What the PQQ chaperone PqqD asks of a nanobody

What is the target? It is PqqD, a bacterial peptide chaperone that takes part in making the redox cofactor pyrroloquinoline quinone. The binder is a nanobody of 121 residues, which meets its target mainly through three loops, CDR1, CDR2 and CDR3. Both chains are numbered sequentially from their first residue, not by an antibody scheme.

Target sequence: MPSIGEIRSPGASTDRMMSDLHLPRLGRGVRLKYDPVRQTQMLLRPEGALALNSSATVVLELCDGKRTVQEIIAELEAKYESTDIADDIRDLLASLAELGVVVYADR

Starting nanobody: QVQLVESGGGSVQAGGSLRLSCAASGVTGRIRGMGWFRQAPGKQREFVAAILIAFELIYYADSVKGRFTITRDNAKNTMYLQMDSLKPEDTAVYYCNARIKEGSGYLPDYWGQGTQVTVSS

Folding the sequences together gives this model.
Amino acid sequence: MPSIGEIRSPGASTDRMMSDLHLPRLGRGVRLKYDPVRQTQMLLRPEGALALNSSATVVLELCDGKRTVQEIIAELEAKYESTDIADDIRDLLASLAELGVVVYADR
Amino acid sequence: QVQLVESGGGSVQAGGSLRLSCAASGVTGRIRGMGWFRQAPGKQREFVAAILIAFELIYYADSVKGRFTITRDNAKNTMYLQMDSLKPEDTAVYYCNARIKEGSGYLPDYWGQGTQVTVSS
């Protein structure tokens, strides 16, 4: 049976803190490419392409396997002078990890 | 008080179509995402489709991609699931889910009551 489980369950504070220490990067064979015909960023993977808005693209450009989720959030909160986006960023990365688009480089 | 109300379920022959709606009311916070899940008798609830609103990211379970389409009407706080080419395997209770940011630190998930979809061969 394929694992399609819930995208995200309500988490405890400990689960969020553990998630924030991960080092996300794009999975094997996954690339970002601008599509000039659609005028949008495309996330390319062996199973197909996924269109991204500019906000998602900015998050994924910081997924270098060397920044933690916490560091990505902090950089974007400072850049956009906003503290309201952290959970949106966590949701995005968790969803993309479930899809195999993002993987964690940490040990 | 947040309430999610599903509608549009029913019985249809295989190959047919149904459109589900999920209307959100009582929302005082910001909706971060919405999605559809389903549960057939004797099985675990499984993911069907979702949207992450800030990122305009829409994605589907492999079992429904190409047949189901999720859309959202921001003006009415309503999400839809267009279900085409229905199969008996799609028979389940379909639940709407919403993730809402309410104040600092607390991130509740809300669930609708469910709507039955029955697909006959």

Where does the nanobody sit? It covers a face of PqqD where acidic residues (Asp84, Asp87, Asp88, Asp91) lie beside greasy ones (Leu50, Val59, Ile89, Leu92, Leu99). The binder's Arg30, Arg32, Arg99 and Lys101 meet the acids, while its Phe55, Leu52 and Leu57 cover the greasy part. All structures and binding effects described here are computed; none has been measured in a laboratory. Each mutant is compared with the parent, the best design so far, and replaces it only if it is predicted to bind better.

1. What happens when two neighbors in CDR2 change together, as E56I + I58Y? The mutant is predicted to impair binding severely, so the parent stays. In the parent, Glu56 only grazes the target's Asn53 and Ile58 only grazes Leu50. The mutant has no dependable predicted placement, and such slight contacts do not explain so large a loss.

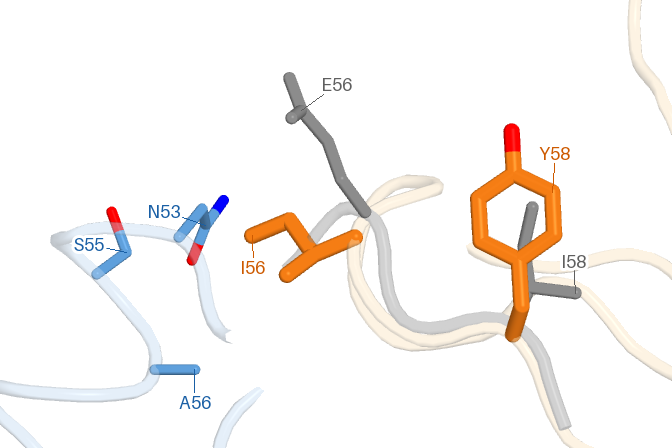
Close-up of E56I + I58Y laid onto the parent's pose, with the old side chains gray, the new ones orange and the target's Asn53, Ser55 and Ala56 blue. These views use one predicted model apiece and draw its polar contacts as dashes; only those that persist from model to model count as bonds in the text.

2. Can the binder do without two of its arginines, in the mutant R32Q + L57N + R99I? Predicted affinity is far lower, and the parent is kept. Arg32 in CDR1 and Arg99 in CDR3 both form salt bridges with the target's Asp91, and Leu57 in CDR2 packs on Leu50. Gln and Ile carry no charge, so losing the attraction to Asp91 probably contributes, though the three substitutions are not separated.

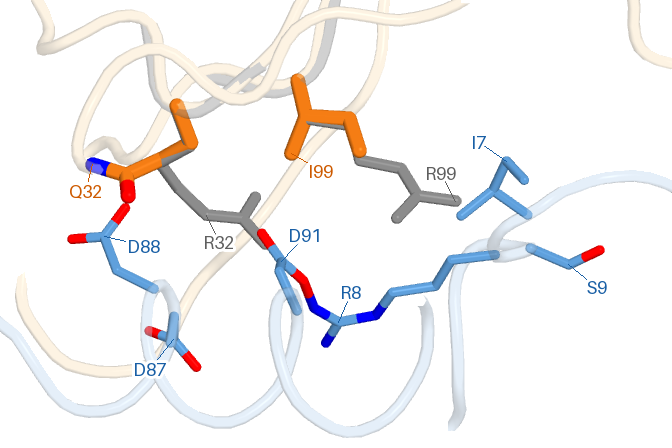
Close-up of R32Q and R99I laid onto the parent's pose, with the target's Ile7, Arg8, Ser9, Asp87, Asp88 and Asp91.

3. Is a positive charge at position 32 enough, if R32K is paired with D109G in CDR3? The pair is computed to be strongly unfavorable, and the parent remains. Arg32 bridges the target's Asp91, while Asp109 merely brushes Arg8. Lys keeps the charge, so charge loss at position 32 cannot be the reason; the larger head group of Arg may matter, but D109G could equally be at fault.

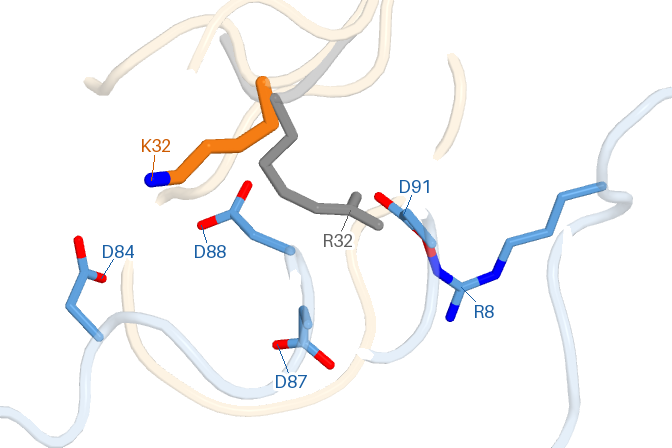
Close-up of R32K laid onto the parent's pose, with the target's Arg8, Asp84, Asp87, Asp88 and Asp91.

4. What if all three loops change at once, as R30K + F55H + K101N? The mutant is expected to reduce affinity greatly and is not carried forward. Arg30 pairs with the target's Asp84 and Asp88, Lys101 pairs with Asp87, and Phe55 lies against Val59, Ile89 and Leu92. His is more polar than Phe and probably suits that greasy surface less well, but its share of the loss is unknown.

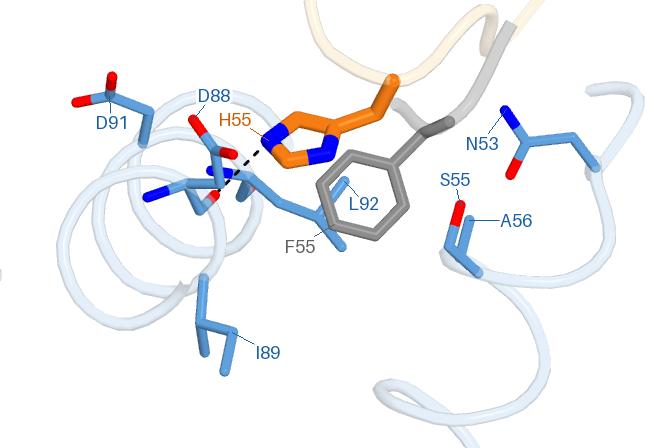
Close-up of F55H, with the target's Asn53, Ser55, Ala56, Asp88, Ile89, Asp91 and Leu92.

5. How does the interface take a proline in CDR2 and a reversed charge in CDR3, in A54P + R99E? Predicted affinity drops sharply, leaving the parent in place. Ala54 hydrogen-bonds through its backbone to the target's Asn53 and touches Asp88; Arg99 forms a salt bridge with Asp91. Glu would likely repel Asp91 where Arg attracts it, although the proline may also be to blame.

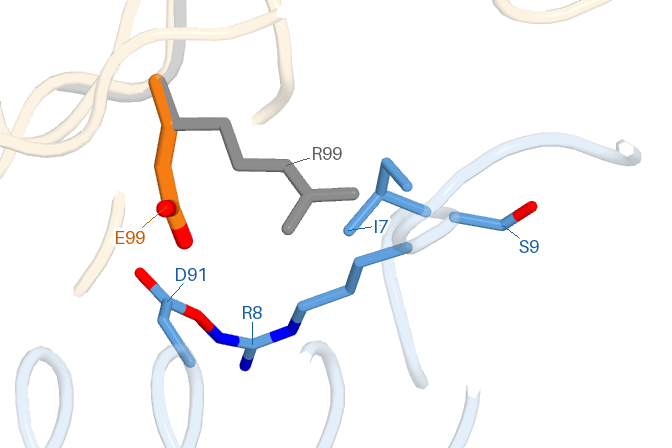
Close-up of R99E laid onto the parent's pose, with the target's Ile7, Arg8, Ser9 and Asp91.

6. Can smaller polar side chains stand in at two contact positions, in R32N + Y59N + L107M? This mutant is predicted to be very harmful, and the parent survives. Tyr59 in CDR2 hydrogen-bonds to the target's Ser95 and packs on Leu99, Arg32 bridges Asp91, and Leu107 in CDR3 rests on Asp87. Asn is smaller than Tyr and uncharged, unlike Arg, so contact is probably lost at both places.

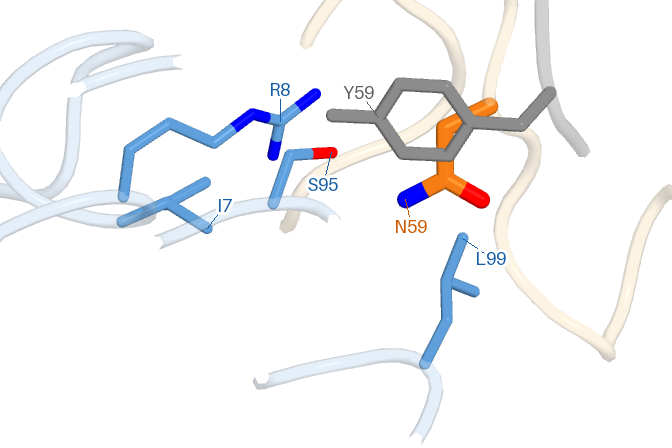
Close-up of Y59N, with the target's Ile7, Arg8, Ser95 and Leu99.

7. Would another greasy residue serve at position 55, in L52K + F55L + K101H? Binding is computed to be much weaker, and the parent holds. Leu52 packs on the target's Asp91 and Leu92, Phe55 fills the space among Val59, Ile89 and Leu92, and Lys101 pairs with Asp87. Leu is greasy but has no aromatic ring, so it may cover this surface less fully; the other two substitutions blur that reading.

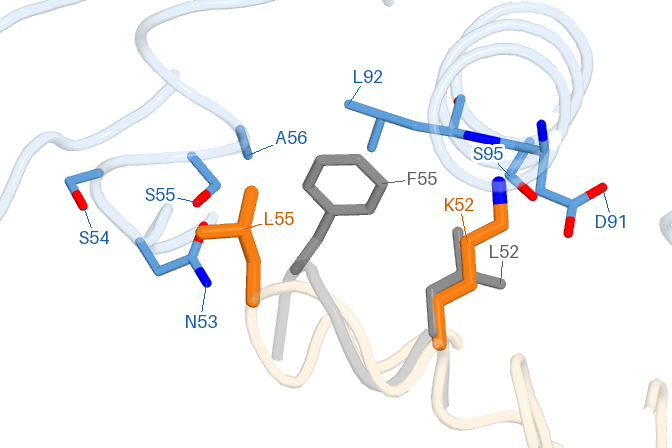
Close-up of L52K and F55L laid onto the parent's pose, with the target's Asn53, Ser54, Ser55, Ala56, Asp91, Leu92 and Ser95.

8. What does F55H do in new company, with R99D + L107Y? The mutant is predicted to impair binding heavily, and the parent is retained. Phe55 loses its ring of carbon to a more polar one, Leu107 gives way to a bulkier Tyr near the target's Asp87, and Arg99, the partner of Asp91, becomes acidic. Two like charges facing each other there are a plausible cause, but not an isolated one.

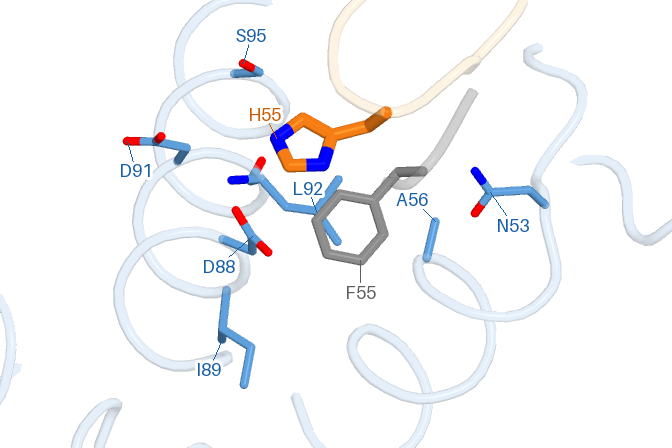
Close-up of F55H, with the target's Asn53, Ala56, Asp88, Ile89, Asp91, Leu92 and Ser95.

9. What follows from filling out CDR1 and reshaping CDR2, with G33I + L57F + Y59H? The mutant is expected to enhance affinity and becomes the new parent. Gly33 had no steady contact, whereas Ile33 packs on the target's Asp91. Phe57 trades Leu50 for Leu92, Ser95, Leu96 and Leu99, and His59 reaches Ile4, Glu98 and Leu99. The binder shifts, and Arg99 gives up its salt bridge with Asp91. The larger, aromatic Phe57 probably helps by covering more greasy surface, but no substitution is tested alone.

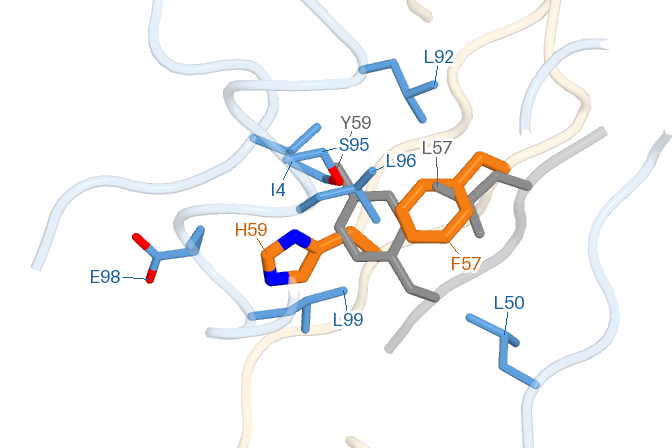
Close-up of L57F and Y59H, with the target's Ile4, Leu50, Leu92, Ser95, Leu96, Glu98 and Leu99.

10. Does a still larger ring suit position 55, when F55W comes with R32N + F57D? Predicted affinity is far lower, so the parent from the previous trial stands. Phe55 packs on the target's Val59, Ile89 and Leu92, Phe57 on Leu92, Leu96 and Leu99, and Arg32 bridges Asp91. A charged Asp57 among leucines is likely costly, which leaves the verdict on Trp55 open.

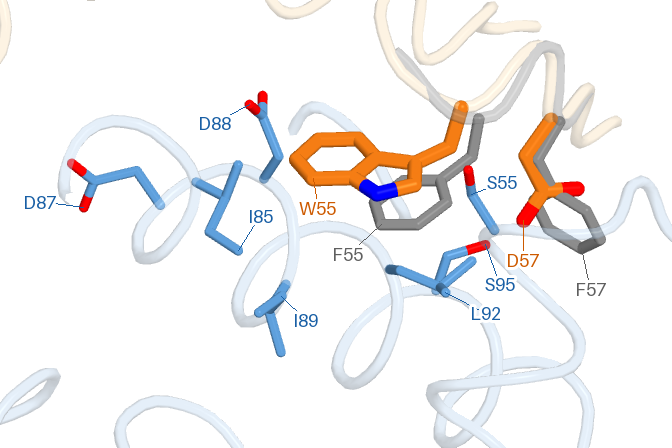
Close-up of F55W and F57D laid onto the parent's pose, with the target's Ser55, Ile85, Asp87, Asp88, Ile89, Leu92 and Ser95.

11. Can greasy residues be swapped for similar ones, as in L52M + E56M + L107I? The mutant is computed to be strongly unfavorable, and the parent is unchanged. Yet this time the complex is still placed with some confidence. Met52 keeps the target's Asp91, Leu92 and Ser95 but loses Ile4; Met56 and Ile107 touch what their predecessors touched. Elsewhere, Lys101 loses its salt bridge with Asp87 while Arg32 gains one with Asp88. These mixed changes do not account for so large a drop.

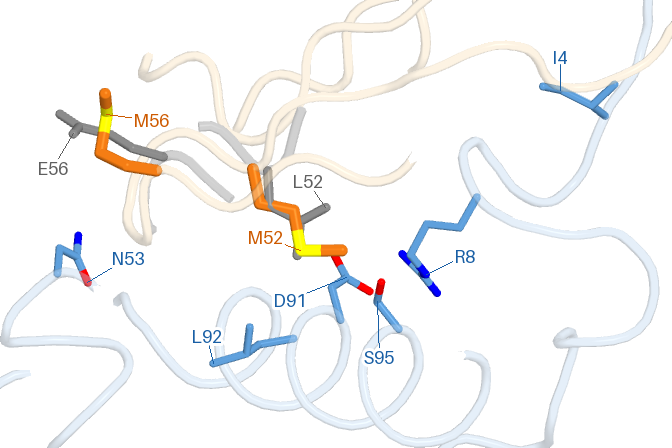
Close-up of L52M and E56M, with the target's Ile4, Arg8, Asn53, Asp91, Leu92 and Ser95.

12. And if CDR2 alone is trimmed, by L52I + E56S + F57L? Binding is predicted to suffer badly, and the parent is kept. Leu52 packs on the target's Ile4 and Leu92, Phe57 on Leu92, Leu96 and Leu99, and Glu56 hardly meets Asn53. With no trustworthy placement for the mutant, the contacts cannot show which substitution does the damage.

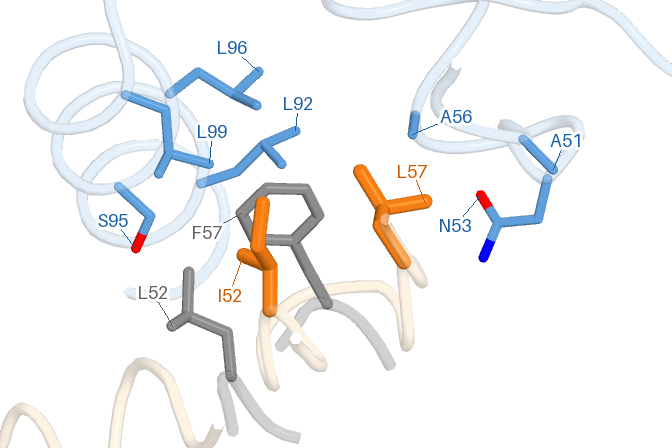
Close-up of L52I and F57L, with the target's Ala51, Asn53, Ala56, Leu92, Ser95, Leu96 and Leu99.

13. What does a large ring bring to position 54, in I53V + A54F + L107N? The mutant is predicted to improve binding and is the new parent. Ala54 touches only Asp88 of the target, while Phe54 also packs on Tyr80 and Ile85; this added greasy contact is the likeliest gain. Val53, like Ile53, has no steady contact, and Asn107 retains only a trace of Leu107's contact with Asp87. Arg32 also gains a salt bridge with Asp88.

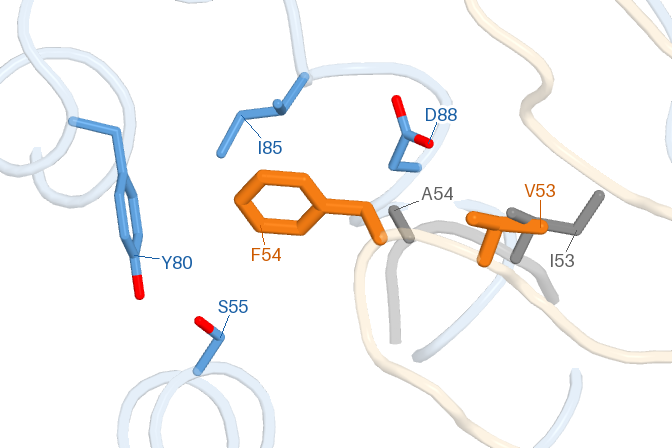
Close-up of I53V and A54F, with the target's Ser55, Tyr80, Ile85 and Asp88.

14. Are both CDR2 rings needed, or will F54L + F57L do? The mutant is predicted to be harmless, with affinity about level, so the parent is not replaced. Leu54 loses the target's Tyr80 and Ile85 but gains a backbone hydrogen bond to Asn53; Leu57 swaps Leu92, Ser95 and Leu99 for Leu50 while keeping Leu96. Leu is also greasy, which may be why the exchange roughly balances.

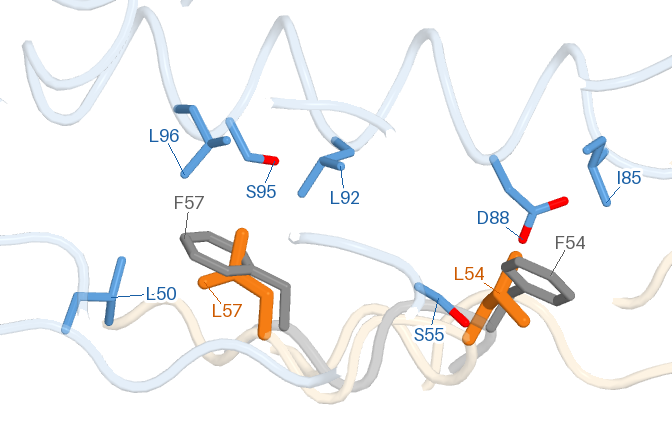
Close-up of F54L and F57L, with the target's Leu50, Ser55, Ile85, Asp88, Leu92, Ser95 and Leu96.

15. What if position 55 turns acidic, in R30Q + I33A + F55E? Affinity is expected to fall steeply, and the parent stays. Phe55 packs on the target's Val59, Ile89 and Leu92 and also touches Asp88; Arg30 bridges Asp88, and Ile33 packs on Ile4. Glu is charged, so it probably fits poorly on the greasy patch and beside an acid, though the other two substitutions may add to the harm.

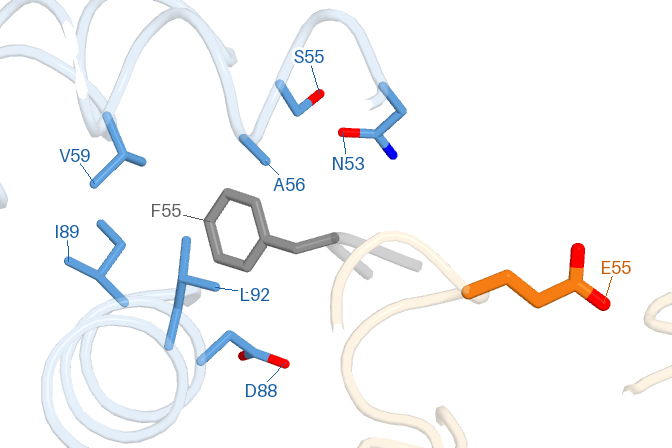
Close-up of F55E laid onto the parent's pose, with the target's Asn53, Ser55, Ala56, Val59, Asp88, Ile89 and Leu92.

16. Does one positive residue serve as well as another at position 101, when K101R comes with I58P? The mutant is computed to be favorable and becomes the parent. Arg101 repeats what Lys101 did, packing on the target's Asp84 and forming a salt bridge with it, and position 58 has no steady contact before or after. Nearby, His59 gains a hydrogen bond to Glu98 and Phe57 reaches the target's Leu52. These may contribute, but neither substitution can be credited alone.

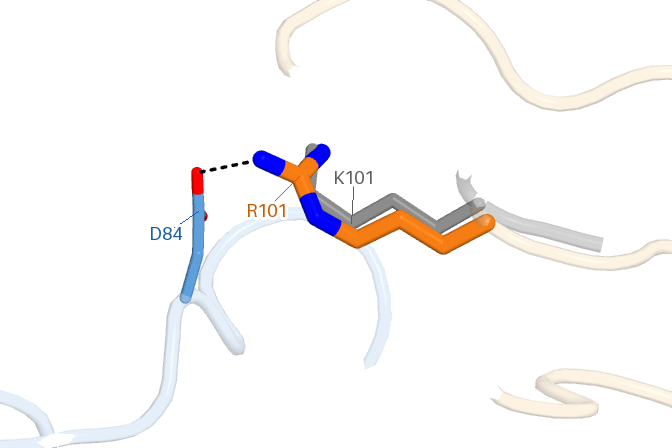
Close-up of K101R, with the target's Asp84.

Which design is best overall? It is this last mutant, which carries G33I, I53V, A54F, L57F, I58P, Y59H, K101R and L107N. Its predicted affinity is far higher than that of the starting nanobody, and its modelled interface is confident.

Final nanobody: QVQLVESGGGSVQAGGSLRLSCAASGVTGRIRIMGWFRQAPGKQREFVAAILVFFEFPHYADSVKGRFTITRDNAKNTMYLQMDSLKPEDTAVYYCNARIREGSGYNPDYWGQGTQVTVSS

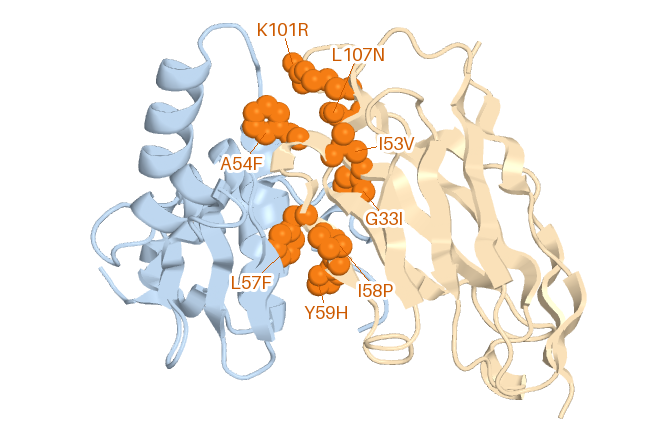
The whole final complex, with the target pale blue, the binder pale orange and the side chains that differ from the start shown as orange spheres.

What, then, does this target want from a binder? The predictions favor greasy, mostly aromatic side chains in CDR2 set against Val59, Ile85, Ile89, Leu92, Leu96 and Leu99 of PqqD. Phe55 is the center: His, Leu, Trp and Glu all appear only in much weaker mutants, though always with other substitutions. Positions 54 and 57 welcome Phe, and Leu at both together does about as well; Asp57 is best avoided. Leu52 is also worth keeping, since Lys, Met and Ile there all accompany large losses.

The acids call for positive charge. Arg32 meets Asp88 and Asp91, and every mutant without it, even with Lys, fares far worse in combination. Arg30 is supported more weakly, because both of its replacements came alongside a change at Phe55. At position 101, Arg or Lys suits Asp84. Acidic residues at position 99 look risky, yet the salt bridge from Arg99 to Asp91 is not essential, as better designs lack it.

His59 serves well beside Ser95 and Glu98, where Asn came with a loss. Position 107 does not need a greasy residue. Finally, few contacts do not make a position safe to change: mutants altered at Glu56 fare badly throughout, for reasons the contacts leave unclear.